Two phenylalanines side by side on a helix give this site its character: broad, oily rings on the surface of serine O-acetyltransferase from *Pseudomonas*, an enzyme of cysteine synthesis. The binder is a three-helix miniprotein of 79 residues.

Target sequence: MKTRSLIKSDIIAVYSTISLKSLIKSFFNPSIHACVLTRLVRNKNKVFSAIIRNLLISKHSIDISSTAIIGPALRLPHPVGIVIGDNAVLHGNITIYQNSTIGSKNGYPEIGNNTIIYPNSVIVGPINVGEHCVIGAGSFLDKSLTANTVFHR

Starting binder sequence: DEQKKLMKEVLKELKERLAELKAAKAAAGEDDDDEDEEDLEIEAFVQVIFKGPFSPKVYEIMKKEILKWMDEDADDDDN

This is the structural model for those sequences.
């Protein structure tokens, strides 16, 4: 999927449409700025990628690896304190709240479509989180979840 | 009132960049493929976001890289 199409999907996820009006709203929306930088951090030019990663950290306190793969319609309602580690795979329509970490531990996590990760959650290891899961605030998850699971603590 | 001035300036920047992108496409004679108006609007938006954090020389380099990467498949292996 093209980087442009991913950015389009992120704006549509918040404002439902692409127009000059929604783009003006997006210009003043830090969640959209964080999503744009997230989409641009994965770049073959390592200098460009490093500049983008530095902006994510300096502007949003967000650290996203350039090797992470993230599907369309990413939602960051509070775009701060998020870490996404190397080779993590996030599918589409994923919501990540503040201060959550998706990290590698002997492998990378894979997060299924339409999953919501509530604040201060840690997801690590070579696990599969199924689609339509809810990870409750403050959770530590190191085991795979089947689809439609509500996990907390 | 000051909020309205800022919104007008952002709209002006978006329209100017969009017009530049359309003019460059027309000057290159590349009208054989329809390009989604939304695609040009997204490109203009991203370039306007990046105008502030960089000096003019660095921004011109960043514009070229952004344009190239916006058309790349995000699933490609980055080595």

The rings are the target's Phe27 and Phe28. Around them lie Ile11, Leu20, Leu23, Ile24 and Val36, and further along Leu40, Phe48, Ile51 and Leu55. Basic residues, notably Arg4 and Lys8, edge this greasy surface. In the starting design, binder helices 1 and 2 cover the oily part, while helix 3 and the tail after it follow the target's first residues. All structures and outcomes here are computed, not measured, and any of them may be mistaken.

### Mutant 1: Leu14 and Phe45

Two changes are made to the starting design: Leu14 to Val in helix 1 and Phe45 to Arg in helix 2. The mutant is strongly disfavored by the calculation, so the starting design remains the best design so far. Before the changes, Leu14 packs against the target's Leu23, and Phe45 sits among Ile11, Leu23, Ser26, Phe27 and Ile32. Afterwards the model gives no trustworthy placement, so no new contacts can be read. A likely reason is that a charged arginine suits this oily pocket badly, though the pair leaves valine's share unknown.

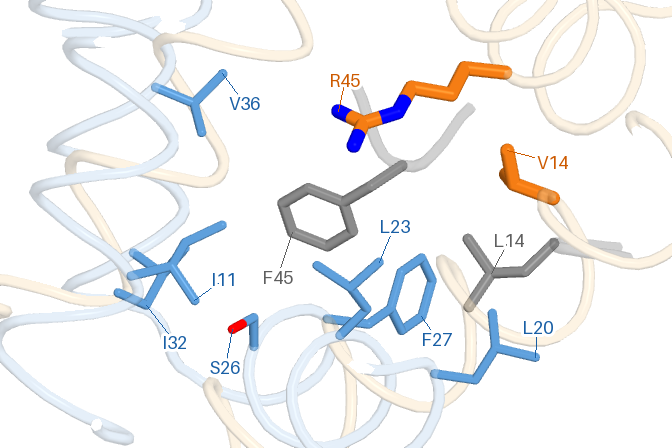
Leu14 to Val and Phe45 to Arg laid onto the earlier pose, old side chains gray, new ones orange, and target residues including Leu23, Phe27 and Ile32 blue. These views use one predicted model apiece and draw its polar contacts as dashes; the text counts only contacts that most of the models share.

### Mutant 2: Leu6 and Phe50

The changes are Leu6 to Val in helix 1 and Phe50 to Leu in helix 2. Together they are favored by the calculation, and both are carried forward in a new best design so far. Val6 now packs on the target's Phe28, which Leu6 only grazes. Leu50 keeps just light contact with Leu37, Leu40 and Leu55, where Phe50 packs firmly on Leu37, Leu40 and Ile52. Elsewhere, Pro53 gains Leu55, but Leu14 loses Leu23 and Asp36 loses its salt bridge with Lys8. The contacts do not explain the gain, and neither change can be credited alone.

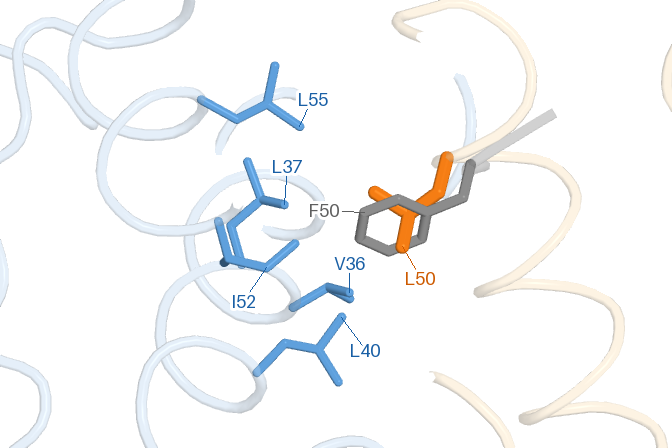
Phe50 to Leu, with the target's Leu37, Leu40, Ile52 and Leu55.

### Mutant 3: Trp69 and Met70

Two neighbors in helix 3 change: Trp69 to Met and Met70 to Leu. The calculation neither favors nor disfavors the mutant, and the best design so far stands. Trp69 packs on the target's Leu40, Asn43, Phe48 and Ile52; Met69 still reaches Leu40 and Asn43 but swaps the other two for Thr3 and Arg42. Leu70 keeps its packing on Arg4 and loses Ile7. The backbone hydrogen bonds to Thr3 and Arg4 survive both changes, which may help to explain the even result.

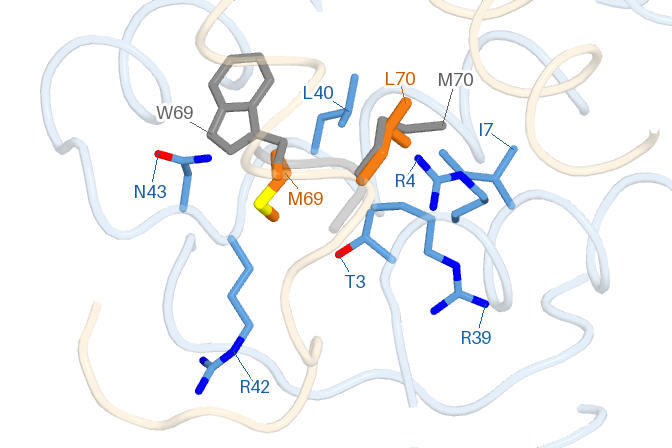
Trp69 to Met and Met70 to Leu, near the target's Thr3, Arg4, Leu40 and Asn43.

### Mutant 4: Ala74

In the tail, Ala74 to Pro is the only change. It is rated level with the best design so far, which is kept. Ala74 bonds through its backbone to the target's Met1 and Arg42; Pro74 loses those hydrogen bonds and packs on Arg42 instead. Nearby, Asp77 gives up a salt bridge with Arg42 while Asp75 forms one. This exchange of one acidic partner for another may offset part of the loss.

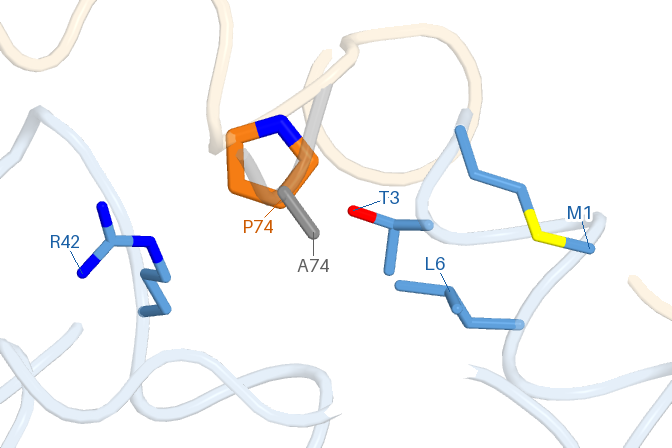
Ala74 to Pro, beside the target's Met1 and Arg42.

### Mutant 5: Val6 and Met7

Helix 1 takes two changes, Val6 to Leu and Met7 to Arg. Neither favored nor disfavored by the calculation, the mutant leaves the best design so far in place. Leu6 packs on the target's Phe28, just as Val6 does. Met7 also lies on Phe28, whereas Arg7 packs on Ile24, and Leu14 regains Leu23. Arginine is tolerated here perhaps because its long carbon chain can rest against an oily neighbor.

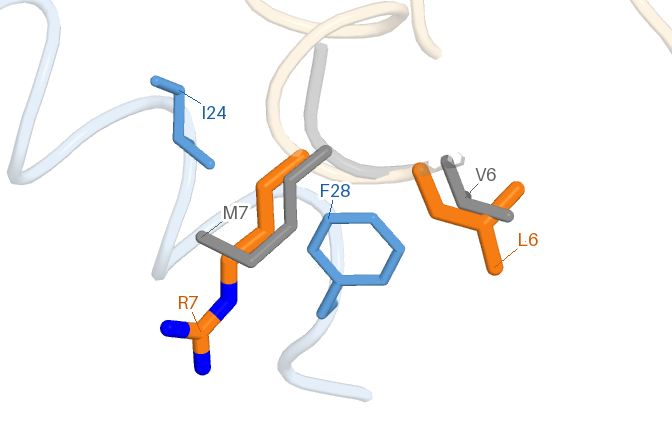
Val6 to Leu and Met7 to Arg, near the target's Ile24 and Phe28.

### Mutant 6: Glu43

A single change in helix 2, Glu43 to Asp, shortens an acidic side chain. It is favored by the calculation and is carried forward, giving a new best design so far. Glu43 hardly touches the target's Arg4 in the preceding design; Asp43 forms a salt bridge with it. The backbone of Asp76 also regains a hydrogen bond to Arg42. Since nothing else is changed, the predicted gain belongs to this substitution, and the pairing of opposite charges is its likely source.

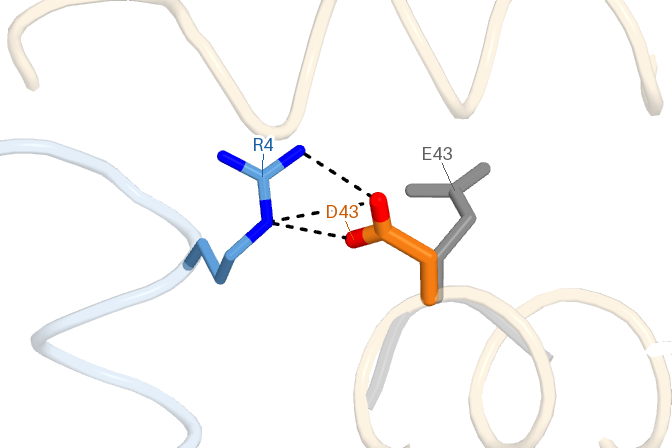
Glu43 to Asp, facing the target's Arg4.

### Mutant 7: Leu14 and Met62

This mutant combines Leu14 to Tyr in helix 1 with Met62 to Asn in helix 3. It is disfavored by the calculation, and the best design so far is unchanged. Tyr14 packs on the target's Leu20 and Leu23, one residue more than Leu14 touches. Asn62, however, has no steady contact where Met62 packs on Phe48, and Lys15 loses Leu20. Both new side chains bring polar groups to oily surroundings, which may be the cost, but the pair does not show which matters more.

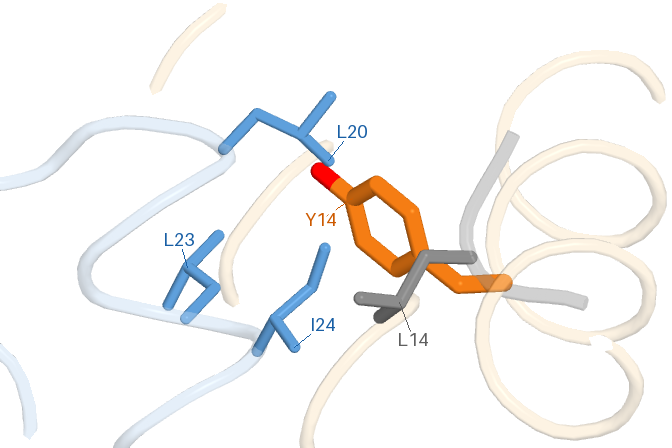
Leu14 to Tyr, near the target's Leu20, Leu23 and Ile24.

### Mutant 8: Leu11 and Leu14

Two helix 1 leucines shrink: Leu11 to Val and Leu14 to Ser. The result is disfavored by the calculation, so neither is kept. Leu11 packs on the target's Leu20 and Ile24, but Val11 holds only Ile24. Ser14 just brushes Ile24, and the packing of Leu14 on Leu23 is gone. Lys15 also leaves Leu20. Smaller side chains, one of them polar, probably cover this oily patch less well; how the loss divides between them is unknown.

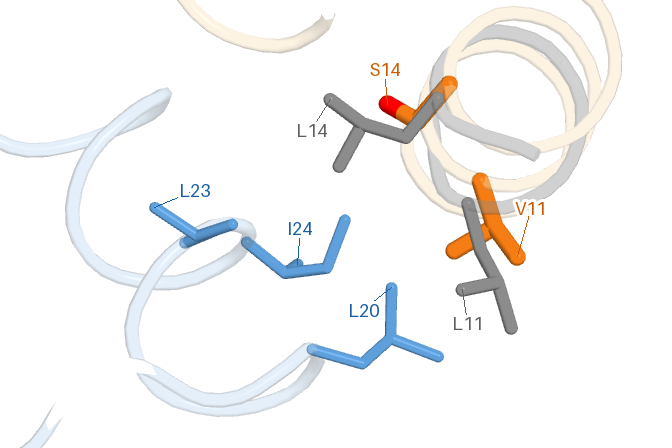
Leu11 to Val and Leu14 to Ser, with the target's Leu20, Leu23 and Ile24.

### Mutant 9: Trp69

Here Trp69 to Leu, in helix 3, stands alone. The calculation sees no real difference, and the best design so far stays. Leu69 keeps the backbone hydrogen bond to the target's Thr3 and the packing on Leu40, Asn43 and Phe48. It gives up Ile52 and the side-chain hydrogen bond to the backbone of Leu40, while Glu65 gains a hydrogen bond to Asn45. Most of the oily contact survives in a smaller side chain, which plausibly accounts for the tie.

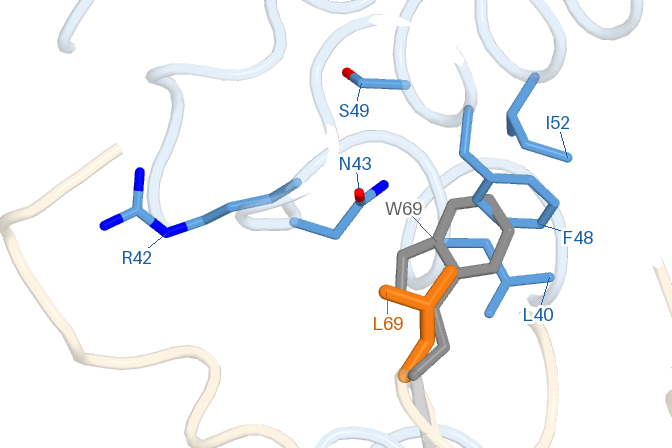
Trp69 to Leu, near the target's Leu40, Asn43, Phe48 and Ile52.

### Mutant 10: Phe45 and Asp71

Phe45 to Arg in helix 2 is joined by Asp71 to Tyr in helix 3. The mutant is strongly disfavored by the calculation and is dropped. In the best design so far, Phe45 fills the pocket of Ile11, Leu23, Ser26, Phe27 and Ile32, and Asp71 forms a salt bridge with the target's Arg4. With the changes, the binder again cannot be placed reliably. Losing an aromatic ring from an oily pocket and a negative charge from beside Arg4 could both hurt, and this mutant cannot separate them.

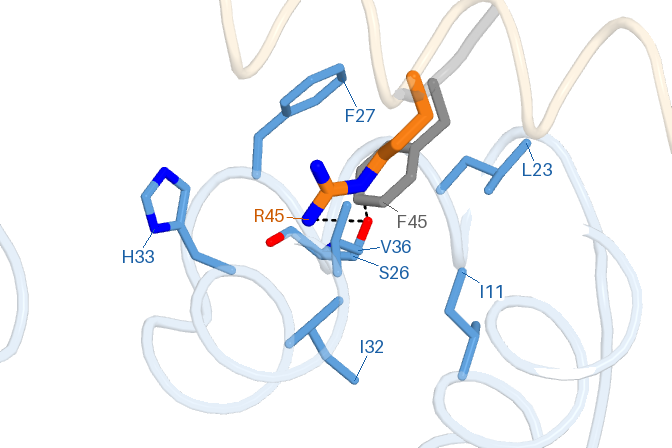
Phe45 to Arg, among the target's Ile11, Leu23, Phe27 and Ile32.

### Mutant 11: Leu11 and Glu41

The changes are Leu11 to Met in helix 1 and Glu41 to Gln in helix 2. They come out even with the best design so far, which is retained. Met11 packs on the target's Leu20 and Ile24, as Leu11 does. Gln41 touches Ile18, Ser19, Leu20 and Leu23 as lightly as Glu41. Val10 and Leu14 each add contact with Ile24. Methionine is about as large and oily as leucine, so the level outcome is unsurprising.

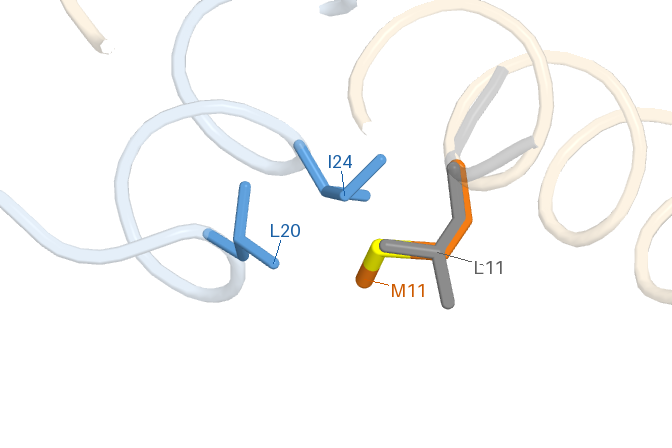
Leu11 to Met, against the target's Leu20 and Ile24.

### Mutant 12: Asp39 and Glu72

Asp39 to Pro in helix 2 is paired with Glu72 to Lys in the tail. By the calculation the mutant is neither favored nor disfavored, and neither change is adopted. Asp39 packs on the target's Arg4, while Pro39 only skims it. Residue 72 holds Thr3 through backbone hydrogen bonds before and after. Those bonds do not rely on the side chain, which may be why reversing its charge matters little.

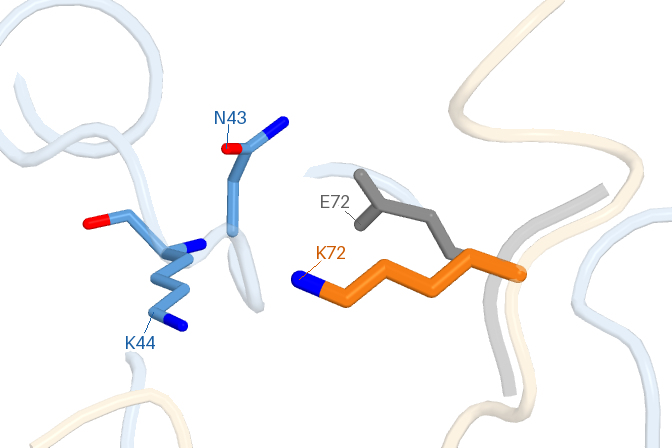
Glu72 to Lys, near the target's Asn43 and Lys44.

### Mutant 13: Phe54 and Asp77

Two loop positions change, Phe54 to Glu and Asp77 to Glu. The mutant is strongly disfavored by the calculation, leaving the best design so far as it was. Phe54 packs on the target's Ile51 and Leu55; Glu54 has no steady contact, and neighboring Pro53 lets go of Leu55 too. Glu77 still lightly touches Arg42, as Asp77 does. New contacts from Trp69 to Arg42 do not make up the difference. The likelier cause is a charged group replacing an aromatic one on an oily patch, though the changes are not tested apart.

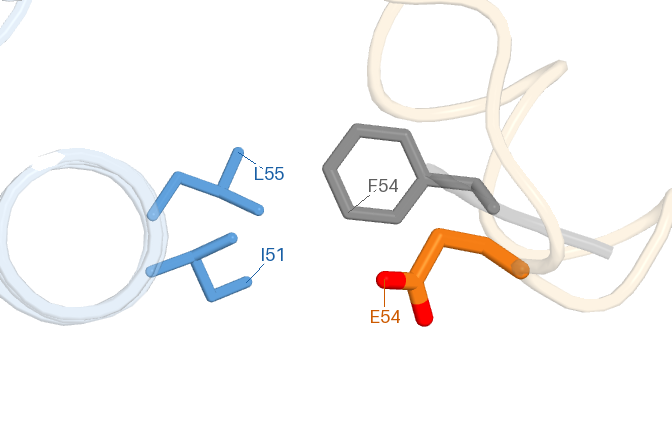
Phe54 to Glu, by the target's Ile51 and Leu55.

### Mutant 14: Glu2 and Gly52

Glu2 to Pro, near the start of helix 1, accompanies Gly52 to Glu in the loop after helix 2. The pair is favored by the calculation, and both changes are carried forward into a new best design so far. Residue 2 has no steady target contact in either form. Gly52 has none either, but Glu52 forms a salt bridge with the target's Lys59. That new pairing of opposite charges is a reasonable explanation, although an effect of Pro2 within the binder cannot be excluded.

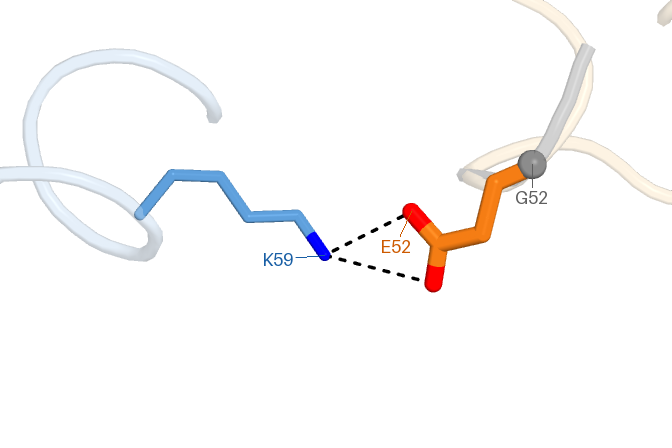
Gly52 to Glu, facing the target's Lys59.

### Mutant 15: Glu38 and Ile42

Both changes fall in helix 2: Glu38 to Gln and Ile42 to Arg. The mutant is strongly disfavored by the calculation and is not kept. Glu38 packs on the target's Lys8 and Ile18 and forms a salt bridge with Lys8; Ile42 packs on Arg4, Ile7, Lys8 and Ile18. The altered binder has no dependable modelled position. Probably the added positive charge is unwelcome so close to Arg4 and Lys8, but the loss of Glu38's charge may contribute.

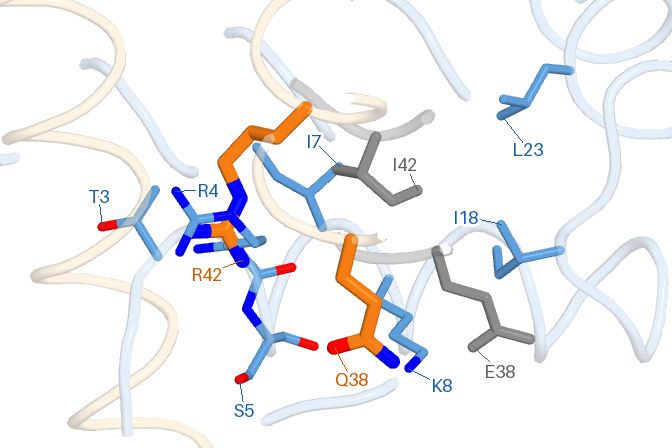
Glu38 to Gln and Ile42 to Arg laid onto the earlier pose, near the target's Arg4, Ile7, Lys8 and Ile18.

### Mutant 16: Glu38 and Met62

Glu38 to Tyr in helix 2 is combined with Met62 to Val in helix 3. The calculation puts the mutant on a par with the best design so far, which remains. Tyr38 still packs on the target's Ile18 but loses Lys8 and its salt bridge. Val62 has no steady contact, whereas Met62 packs on Phe48. In return, the backbone of Glu37 hydrogen-bonds to Lys8, and Phe54 packs on Leu55. These gains may balance the losses.

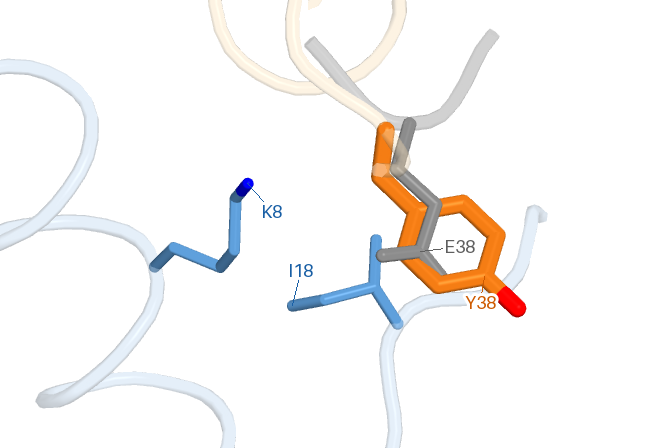
Glu38 to Tyr, near the target's Lys8 and Ile18.

### Mutant 17: Glu65 and Glu72

The changes are Glu65 to Arg in helix 3 and Glu72 to Val in the tail. Once more the mutant is neither favored nor disfavored, and the best design so far is kept. Arg65 gives up packing on the target's Phe48 for a slight touch on Asn45. Val72 keeps both backbone hydrogen bonds to Thr3, a contact that does not need the glutamate side chain, and this may be why its replacement is tolerated.

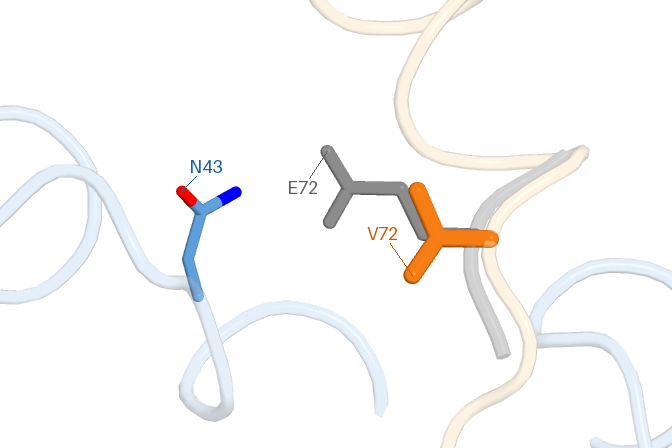
Glu72 to Val, near the target's Asn43.

### The best design and what the target wants

The best design overall is the one reached with mutant 14. It differs from the start by Leu6 to Val, Phe50 to Leu, Glu43 to Asp, Glu2 to Pro and Gly52 to Glu, and is strongly favored over it by the calculation.

Final binder sequence: DPQKKVMKEVLKELKERLAELKAAKAAAGEDDDDEDEEDLEIDAFVQVILKEPFSPKVYEIMKKEILKWMDEDADDDDN

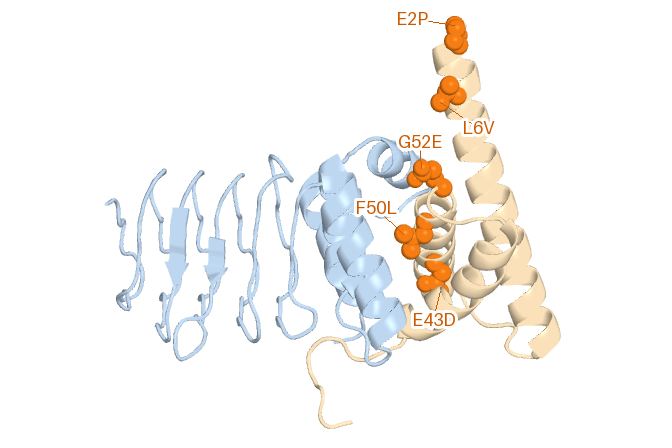
The whole final complex, target pale blue and binder pale orange, with the side chains that differ from the start as orange spheres.

The predictions favor a binder that keeps its oily core and places acids opposite the basic rim. Phe45 is the central anchor, in the pocket around Leu23 and Phe27: arginine there fails badly in both mutants that carry it, each time with a second change. Phe54, on Ile51 and Leu55, and Ile42, beside Arg4 and Lys8, also appear to need oily side chains, on the evidence of one paired mutant each. Leucine looks best at position 14, since valine, tyrosine and serine all appear only in disfavored pairs. Position 11 accepts methionine.

For charge, Asp43 opposite Arg4 is the clearest lesson, because it is tested alone. Glu52 opposite Lys59 is promising but arrives with Pro2. Glu38's salt bridge with Lys8 seems dispensable when tyrosine takes its place.

Other positions are forgiving. Trp69 can become leucine, and Ala74 proline, with little predicted effect; residue 72 tolerates lysine or valine in paired mutants, its backbone still holding Thr3. What the predictions most advise against is putting charge into the oily pockets, above all at positions 45 and 54, or adding positive charge beside Arg4 and Lys8.